# An antibody Fv against aspartate 1-decarboxylase

The binder covers a patch of this Acidobacteriota enzyme made up of a short helix, a strand bearing arginine and lysine, and the C-terminal tail. Every structure and outcome here comes from prediction, and none has been measured.

Target sequence: MNRQMLRSKIHRIAVTECNVEYEGSLTLDPLIMREAGMVPFERIDVYDVDNANRFSTYLIEGRPGSGQCCVNGAAARLVSMGDKLILASYCTVEDEDLADHEPQIVVVGEANRIKEVKGSEGAGVRV

Starting design: VH: EVQLVESGGGLVQPGGSLRLSCAASGFTFTYSYIHWVRQAPGKGLEWVGLIDPDDGTTIYDPKFQDRATISADNSKNTAYLQMNSLRAEDTAVYYCARDFMIVLDYWGQGTLVTVSS VL: DIQMTQSPSSLSASVGDRVTITCRASRDIRKRLNWYQQKPGKAPKVLIYYADYLGEGVPSRFSGSGSGTDYTLTISSLQPEDFATYYCLQSRSNPYTFGQGTKVEIK

Structure prediction before any mutation:
């Protein structure tokens, strides 16, 4: 039996730009993306902490080291500048592998700097 | 423009103490970690530790844990390194560096500490 | 602690040479590796971060590669201003650790 499991999460990342004219996507600083074990074009679910809106999109790379989190396309209407988002990706895990499954979690702080990374992929501990 | 300026170096006797300052400008001080790195004359770089000025969290290389204290004064945009029980092998140039995205991207010019009788 | 072994410790090269410097980590560091250039009497300057991203204003003759435990800095055509000491730094886990450095000298 397979289950849908949280693979990785970026916790409370702030929206830095909204671009309604661009094709639907989320532009993310690739340094944050790498810390989360996420890749370009990966589907993510987006949860807006400030207004409770939820949507899905896919990642594209922004500028390295910028802290960029830009919501593109129609989804830009669902968020406001400075809103805190949760970005989550999920994977299929067989029951036999559940004991070894560890989701990767990145917590960001002010200006979307990386504050904490949890999980085997990102276990360079920052408090 | 991001700048870091170390000060407080000089001649210190063995067993003494010193406090180094790292004055930061050109960025929001609480949005970055500040690291201390040292380099003995003719030797390589050695990481001492870091502080998060936002919440005061510090991390040290264990070899310095007992005698180093890193602190910050956010009203002055300044980080400090206090070293106690100094020895000759602590003679080095001490740098501070900014870390925004797990990259030490801007460094100060360094301040020389000489431990000698 | 993650040990960083950098090689060679020094090398002599001529302008125009291709130079390769390696760092080996004692454990997988998942590309959390930075490369720094240091000239005498100056602070280090970041060249490459996260194994393969080029630092701001760094010439394209510098490149980084690697994954897992093995990482490489390459200078495709050495220039006079590239004679310096080069360091790698792992930021995968505390304490952060540097390689011992590679001095690049004029042949």
């Amino acid at each position: 039996m397979n289950r849908q499991m949280l693979r990785s999460k970026i916790h409370r990342i702030a929206v830095t730009e909204c671009n309604v004219e661009y094709e639907g996507s989320l532009t993310l600083d690739p340094l944050i993306m790498r810390e989360a074990g996420m890749v370009p074009f990966e589907r993510i679910d987006v949860y807006d902490v400030d207004n409770a809106n939820r949507f899905s999109t896919y990642l594209i790379e922004g500028r390295p080291g910028s802290g960029q989190c830009c919501v593109n396309g129609a989804a830009a209407r669902l968020v406001s500048m400075g809103d805190k988002l949760i970005l989550a990706s999920y994977c299929t895990v067989e029951d036999e592998d559940l004991a070894d499954h560890e989701p990767q979690i990145v917590v960001v702080g002010e200006a979307n700097r990386i504050k904490e990374v949890k999980g085997s992929e990102g276990a360079g501990v920052r408090v | 423009e991001v700048q870091l300026v170390e000060s407080g170096g000089g001649l210190v006797q063995p067993g003494g103490s010193l406090r180094l300052s790292c004055a930061a400008s050109g960025f929001t001080f609480t949005y970055s970690y500040i690291h201390w790195v040292r380099q003995a004359p003719g030797k390589g770089l050695e990481w001492v530790g870091l502080i998060d000025p936002d919440d005061g969290t510090t991390i040290y290389d264990p070899k310095f844990q007992d005698r180093a204290t890193i602190s910050a004064d956010n009203s002055k945009n300044t980080a400090y390194l206090q070293m106690n029980s100094l020895r000759a092998e602590d003679t080095a140039v001490y740098y501070c560096a900014r870390d925004f995205m797990i990259v030490l991207d801007y460094w100060g010019q360094g301040t020389l500490v000489t431990v000698s009788s | 602690d993650i040990q960083m072994t950098q090689s060679p410790s020094s090398l002599s090269a001529s302008v125009g040479d291709r130079v390769t410097i390696t760092c080996r980590a004692s454990r997988d560091i998942r590309k959390r590796l930075n490369w720094y250039q240091q000239k005498p009497g100056k602070a280090p300057k970041v060249l490459i971060y996260y194994a393969d991203y080029l630092g701001e204003g760094v010439p394209s003759r510098f490149s980084g590669s690697g994954s897992g435990t093995d990482y490489t800095l390459t200078i495709s055509s050495l220039q006079p201003e590239d004679f310096a000491t080069y360091y790698c730094l792992q930021s995968r886990s505390n304490p952060y650790t540097f390689g011992q450095g590679t001095k690049v000298e004029i042949k």

Numbering runs sequentially along each chain, without an antibody scheme. Each design is built on and compared with the reference, the best design so far, which is initially the starting one.

## The edge of the target strand

Q: What happens with arginine in place of heavy-chain Tyr31?

A: Predicted affinity holds steady. Tyrosine rests against target Glu110 and Ala111, while arginine keeps the Ala111 contact and forms a salt bridge with Glu110. Charge pairing seems to offer no advantage here, and the reference stays.

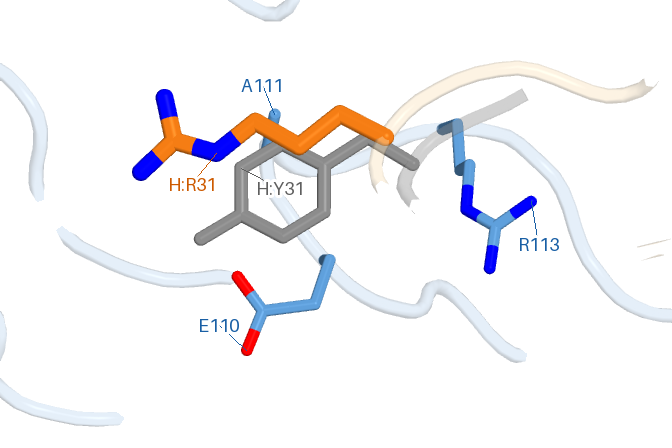
Arginine in place of heavy-chain Tyr31 near target Glu110, Ala111 and Arg113, with the old side chain gray, the new one orange and target residues blue. Throughout, dashed lines are the polar contacts of just the one model drawn; the text counts only contacts that most of the models share.

Q: What about tryptophan in place of heavy-chain Asp54, with asparagine in place of light-chain Arg32?

A: The design ranks about level, so neither change is kept. Position 54 trades salt bridges with target Arg113 and Lys115 for packing on Glu110. Position 32 trades its salt bridge with target Glu35 for hydrogen bonds to Glu35 and Arg126. Gains and losses may cancel.

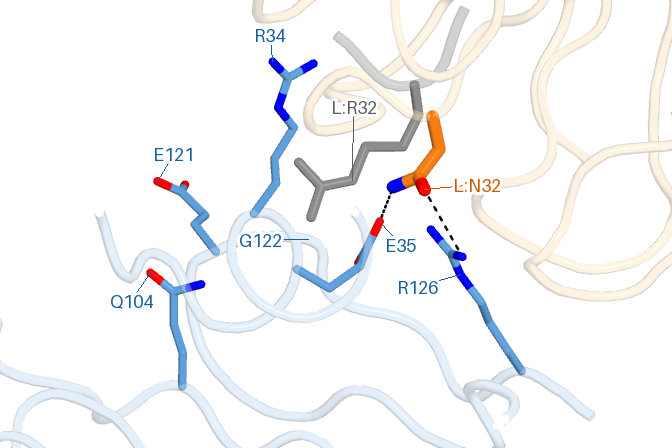
Asparagine in place of light-chain Arg32, with target Glu35 and Arg126.

Q: How does proline in place of heavy-chain Ser32 fare?

A: It performs much like the reference in silico and is not adopted. Both residues only graze target Arg113. That arginine gains a hydrogen bond with the backbone of heavy-chain Tyr31 but loses its salt bridge with heavy-chain Asp54.

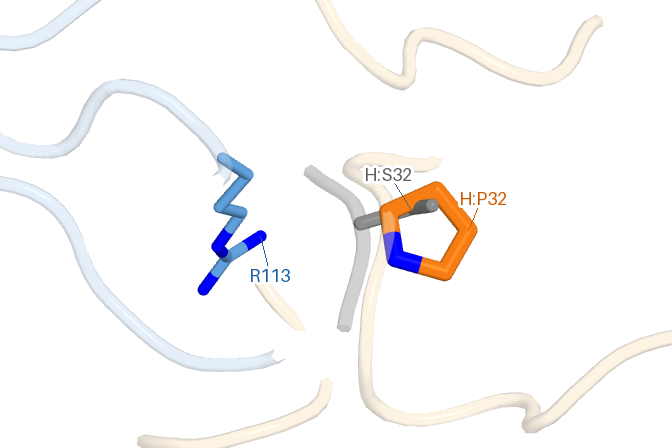
Proline in place of heavy-chain Ser32, beside target Arg113.

Q: And tryptophan in place of heavy-chain Ser32?

A: Predicted affinity falls, and serine stays. Tryptophan also just brushes target Arg113, which exchanges partners as it does with proline. This time heavy-chain Phe100 also loses its packing on target Ala111, suggesting that the bulky ring disturbs its neighbors.

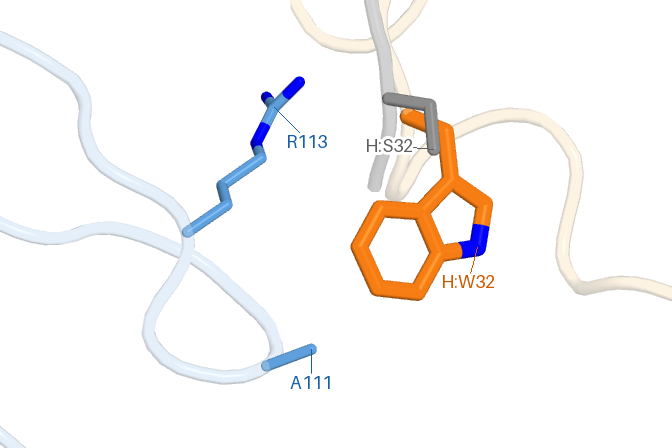
Tryptophan in place of heavy-chain Ser32, with target Ala111 and Arg113.

## The target's tail

Q: What follows from histidine in place of light-chain Tyr96?

A: This design ranks higher and becomes the reference. Tyrosine's hydrogen bond to target Arg126 disappears, histidine only skims Gly124, and light-chain Arg92 gains packing on target Glu121. The contacts do not readily explain the gain, though a smaller side chain may give the tail room.

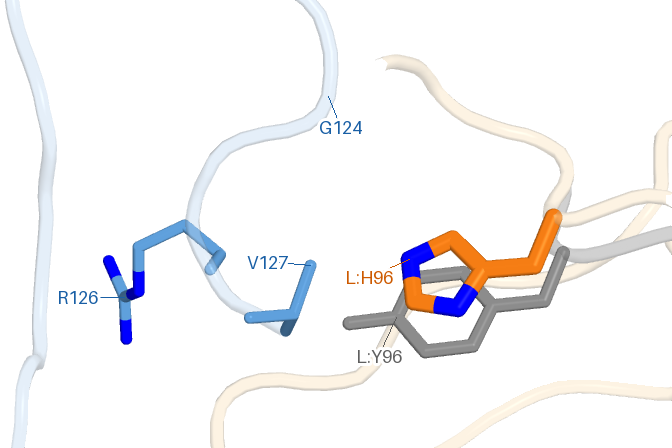
Histidine in place of light-chain Tyr96, with target Gly124, Arg126 and Val127.

Q: What about leucine in place of heavy-chain His35, with asparagine in place of light-chain Ser93?

A: The ranking hardly moves, and both changes are dropped. Neither position touches the target consistently, before or after. Some contacts elsewhere lapse, including heavy-chain Ile102 against target Ile114, without evident cost.

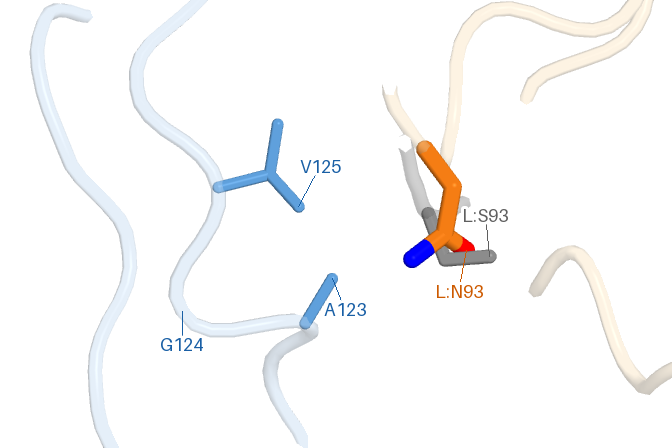
Asparagine in place of light-chain Ser93, near target Ala123, Gly124 and Val125.

Q: What does aspartate in place of heavy-chain Val103 do?

A: Predicted affinity rises, giving a new reference. Valine has no lasting target contact, whereas aspartate forms a salt bridge with target Arg126. That arginine also pairs with heavy-chain Asp99, leaving heavy-chain Asp52 and Asp55. Two CDR-H3 carboxylates plausibly hold it better, even though it now lies near the positive light-chain Arg32.

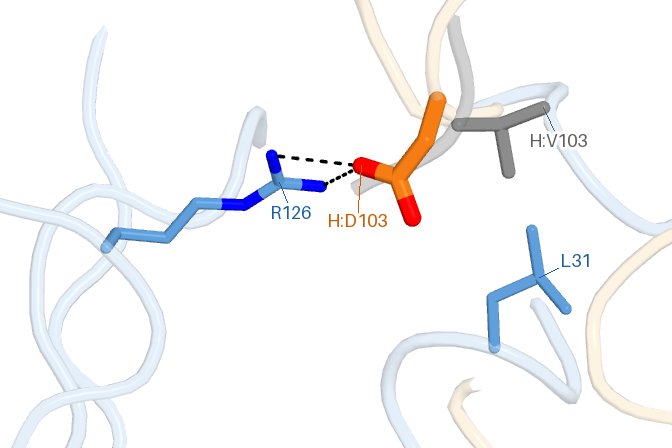
Aspartate in place of heavy-chain Val103, with target Leu31 and Arg126.

## The target helix

Q: How does proline in place of light-chain Asp52 compare?

A: It ranks far lower and is discarded. The salt bridge with target Arg34 vanishes, and proline makes no stable contact. Light-chain Tyr50 also lets go of target Glu35, so proline's rigid backbone may distort the loop as well as removing a charge.

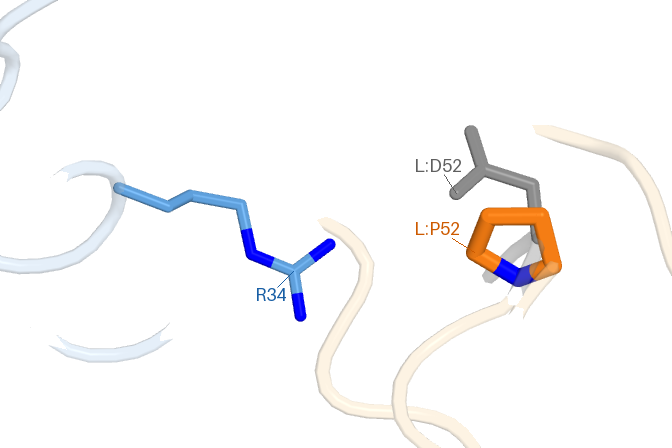
Proline in place of light-chain Asp52, beside target Arg34.

Q: What about leucine in place of light-chain Tyr50?

A: Predicted affinity falls sharply, so tyrosine remains. Its ring lies against target Leu31, Arg34 and Glu35, and it hydrogen-bonds to Glu35. Leucine keeps only the Leu31 packing and a backbone hydrogen bond to Arg34. This mixed polar and nonpolar surface appears to suit a broad ring with a hydroxyl.

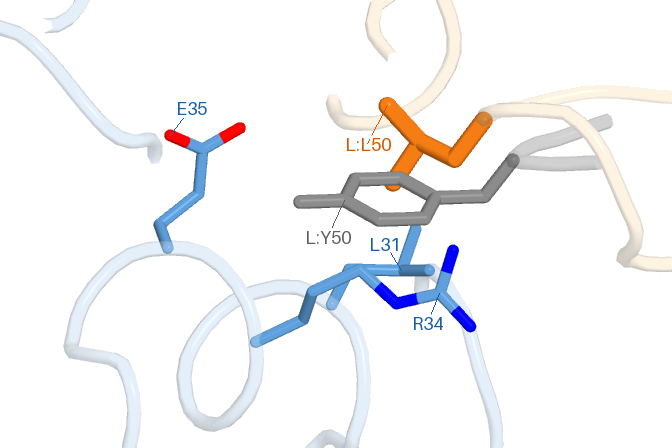
Leucine in place of light-chain Tyr50, with target Leu31, Arg34 and Glu35.

## Between strand and tail

Q: What happens with histidine in place of heavy-chain Tyr33?

A: The design underperforms badly in silico and is set aside. Tyrosine packs on target Arg126 and Val127 and hydrogen-bonds to the Ile114 backbone. Histidine keeps Val127 but otherwise engages Arg113. Heavy-chain Met101 also loses target Leu31 and Ile114, so the smaller, polar ring may unsettle the nonpolar center of the interface.

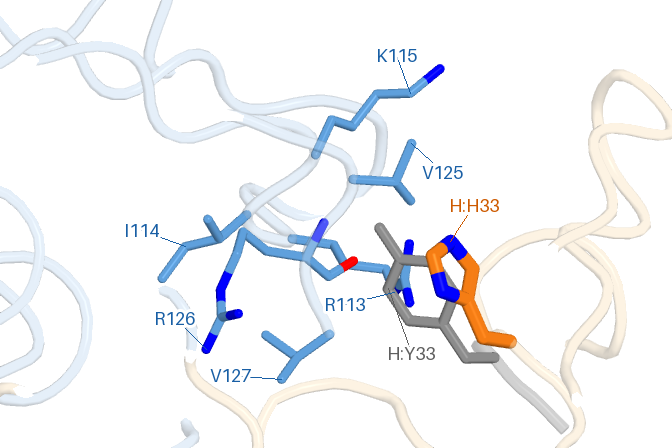
Histidine in place of heavy-chain Tyr33, with target Arg113, Ile114, Arg126 and Val127.

Q: What about asparagine in place of heavy-chain Tyr31, with phenylalanine in place of heavy-chain Tyr33?

A: The pair outperforms the reference in silico and replaces it. Asn31 keeps packing on target Glu110, loses Ala111 and adds a backbone hydrogen bond to Arg113. Phe33 still lies on target Arg126, without the Val127 contact or the Ile114 hydrogen bond. Neither change can be credited alone, but the hydroxyl at position 33 seems dispensable.

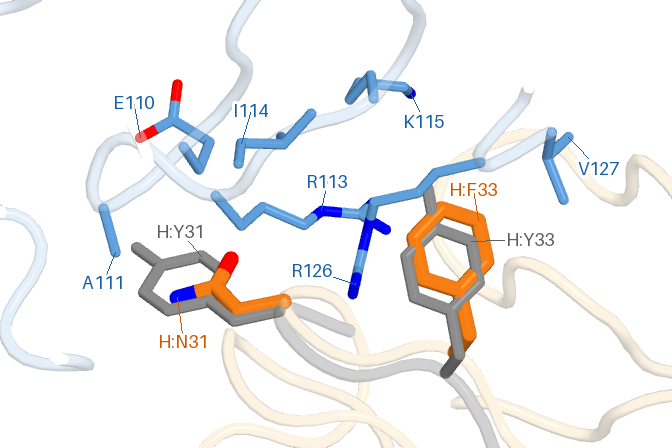
Asparagine in place of heavy-chain Tyr31 and phenylalanine in place of heavy-chain Tyr33, with target Glu110, Arg113 and Arg126.

## The light-chain face

Q: How does proline in place of light-chain His96 fare?

A: Predicted affinity is essentially unchanged, and histidine stays. It has only a glancing contact with target Val125, and proline has no persistent one. This fits the idea that position 96 benefits more from leaving room than from making contacts.

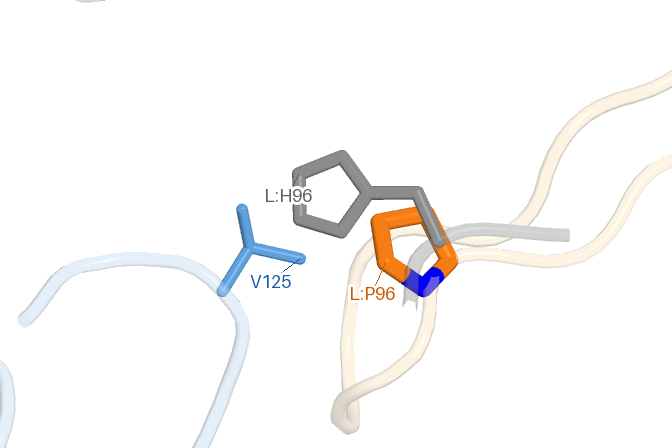
Proline in place of light-chain His96, near target Val125.

Q: And tryptophan in place of light-chain Tyr49?

A: It ranks lower and is not retained. Tryptophan keeps this framework position's packing on target Leu31 and Pro64 and adds Gly65. However, light-chain Tyr53 loses target Leu31, and heavy-chain Met101 loses target Ile114. The larger ring probably crowds them.

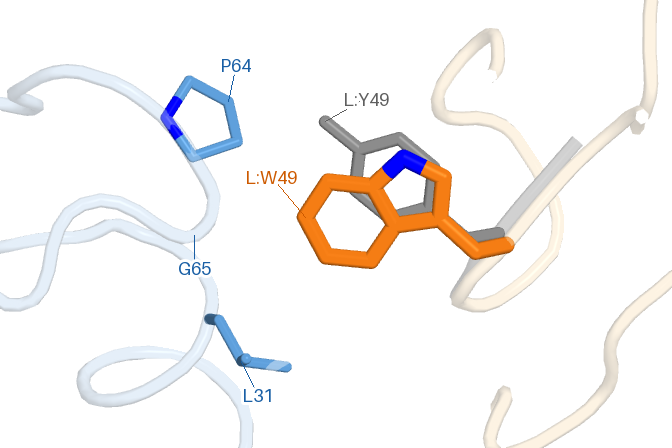
Tryptophan in place of light-chain Tyr49, with target Leu31, Pro64 and Gly65.

## Around target Arg113

Q: What does serine in place of heavy-chain Asp52 do?

A: Predicted affinity falls, leaving the reference as it is. Aspartate forms salt bridges with target Arg113 and Lys115, while neutral serine offers only a hydrogen bond to Arg113. Heavy-chain Asp54 regains a salt bridge with that arginine, apparently without making up the loss.

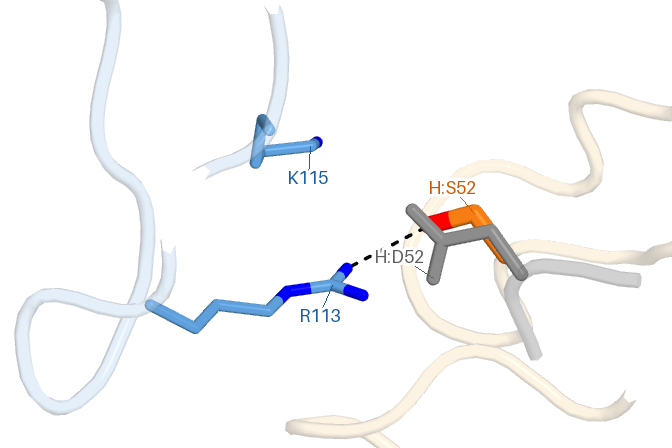
Serine in place of heavy-chain Asp52, with target Arg113 and Lys115.

Q: What about tyrosine in place of heavy-chain Asn31, with tyrosine in place of heavy-chain Phe100?

A: This design ranks much lower, and neither change is kept. Tyr31 recovers packing on target Ala111, but Tyr100 only skims Ala111 and Arg113, where phenylalanine packs closely. Heavy-chain Met101 also loses target Ile114. The added hydroxyl at position 100 may fit poorly, though the two effects cannot be separated.

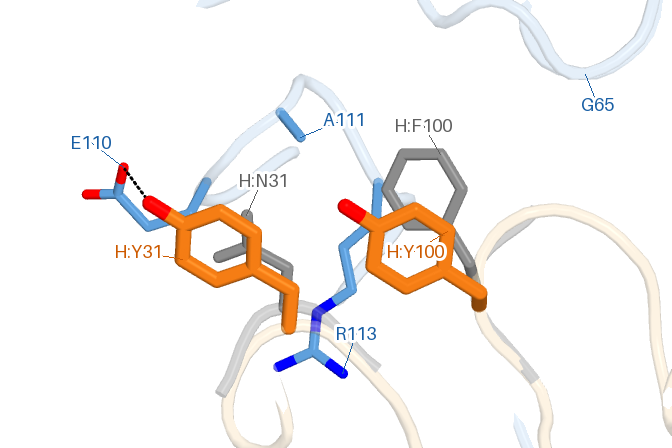
Tyrosines in place of heavy-chain Asn31 and Phe100, with target Glu110, Ala111 and Arg113.

Q: How does threonine in place of heavy-chain Asp52 compare?

A: It underperforms by a wide margin in silico, so aspartate stays. Threonine loses both salt bridges and scarcely reaches target Arg113, while heavy-chain Asp55 loses target Lys115. Together with serine, this suggests that a hydroxyl cannot stand in for the negative charge.

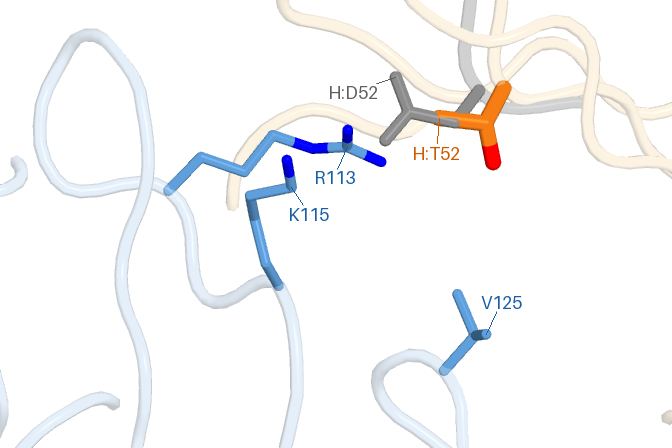
Threonine in place of heavy-chain Asp52, with target Arg113 and Lys115.

## The helix and its neighboring loop

Q: What happens with serine in place of light-chain Tyr53?

A: Predicted affinity falls steeply, and the change is not kept. Tyrosine spans target Pro30, Leu31, Arg34 and Pro64. The serine design cannot be placed reliably on the target, so its contacts are unknown. Losing that broad packing surface is a plausible cause.

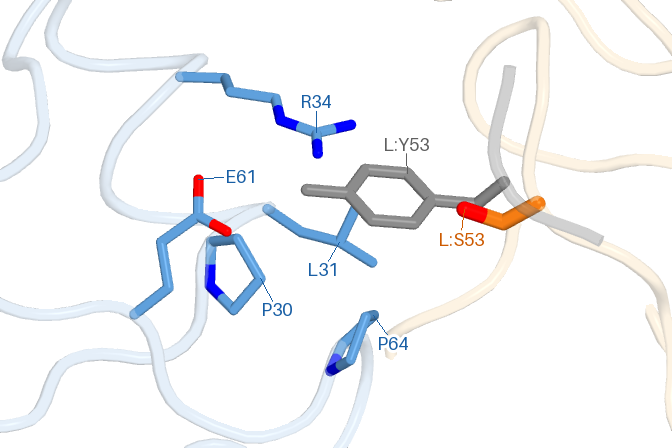
Serine in place of light-chain Tyr53, with target Pro30, Leu31, Arg34 and Pro64.

## The whole interface

The best design carries heavy-chain Asn31, Phe33 and Asp103 and light-chain His96. It ranks far higher than the start, and its interface is modelled with confidence.

Final design: VH: EVQLVESGGGLVQPGGSLRLSCAASGFTFTNSFIHWVRQAPGKGLEWVGLIDPDDGTTIYDPKFQDRATISADNSKNTAYLQMNSLRAEDTAVYYCARDFMIDLDYWGQGTLVTVSS VL: DIQMTQSPSSLSASVGDRVTITCRASRDIRKRLNWYQQKPGKAPKVLIYYADYLGEGVPSRFSGSGSGTDYTLTISSLQPEDFATYYCLQSRSNPHTFGQGTKVEIK

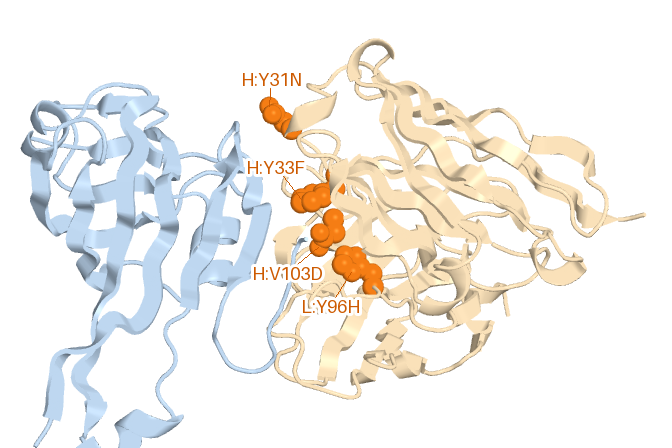
The final complex, with the target pale blue, the binder pale orange and side chains that differ from the start as orange spheres.

The predictions favor acidic side chains facing the target's basic ones: heavy-chain Asp52 at Arg113 and Lys115, heavy-chain Asp99 and Asp103 at Arg126, and light-chain Asp52 at Arg34. They also favor light-chain tyrosines 49, 50 and 53 around target Leu31, and a phenylalanine or tyrosine ring at heavy-chain 33 against target Arg126. Heavy-chain Phe100 and Met101 supply nonpolar packing, although neither is changed alone. Light-chain 96 does better with something smaller than tyrosine.

The models argue against neutral replacements at either Asp52, losing the rings at light-chain 50 or 53, histidine at heavy-chain 33, and the bulk of tryptophan at heavy-chain 32 or light-chain 49.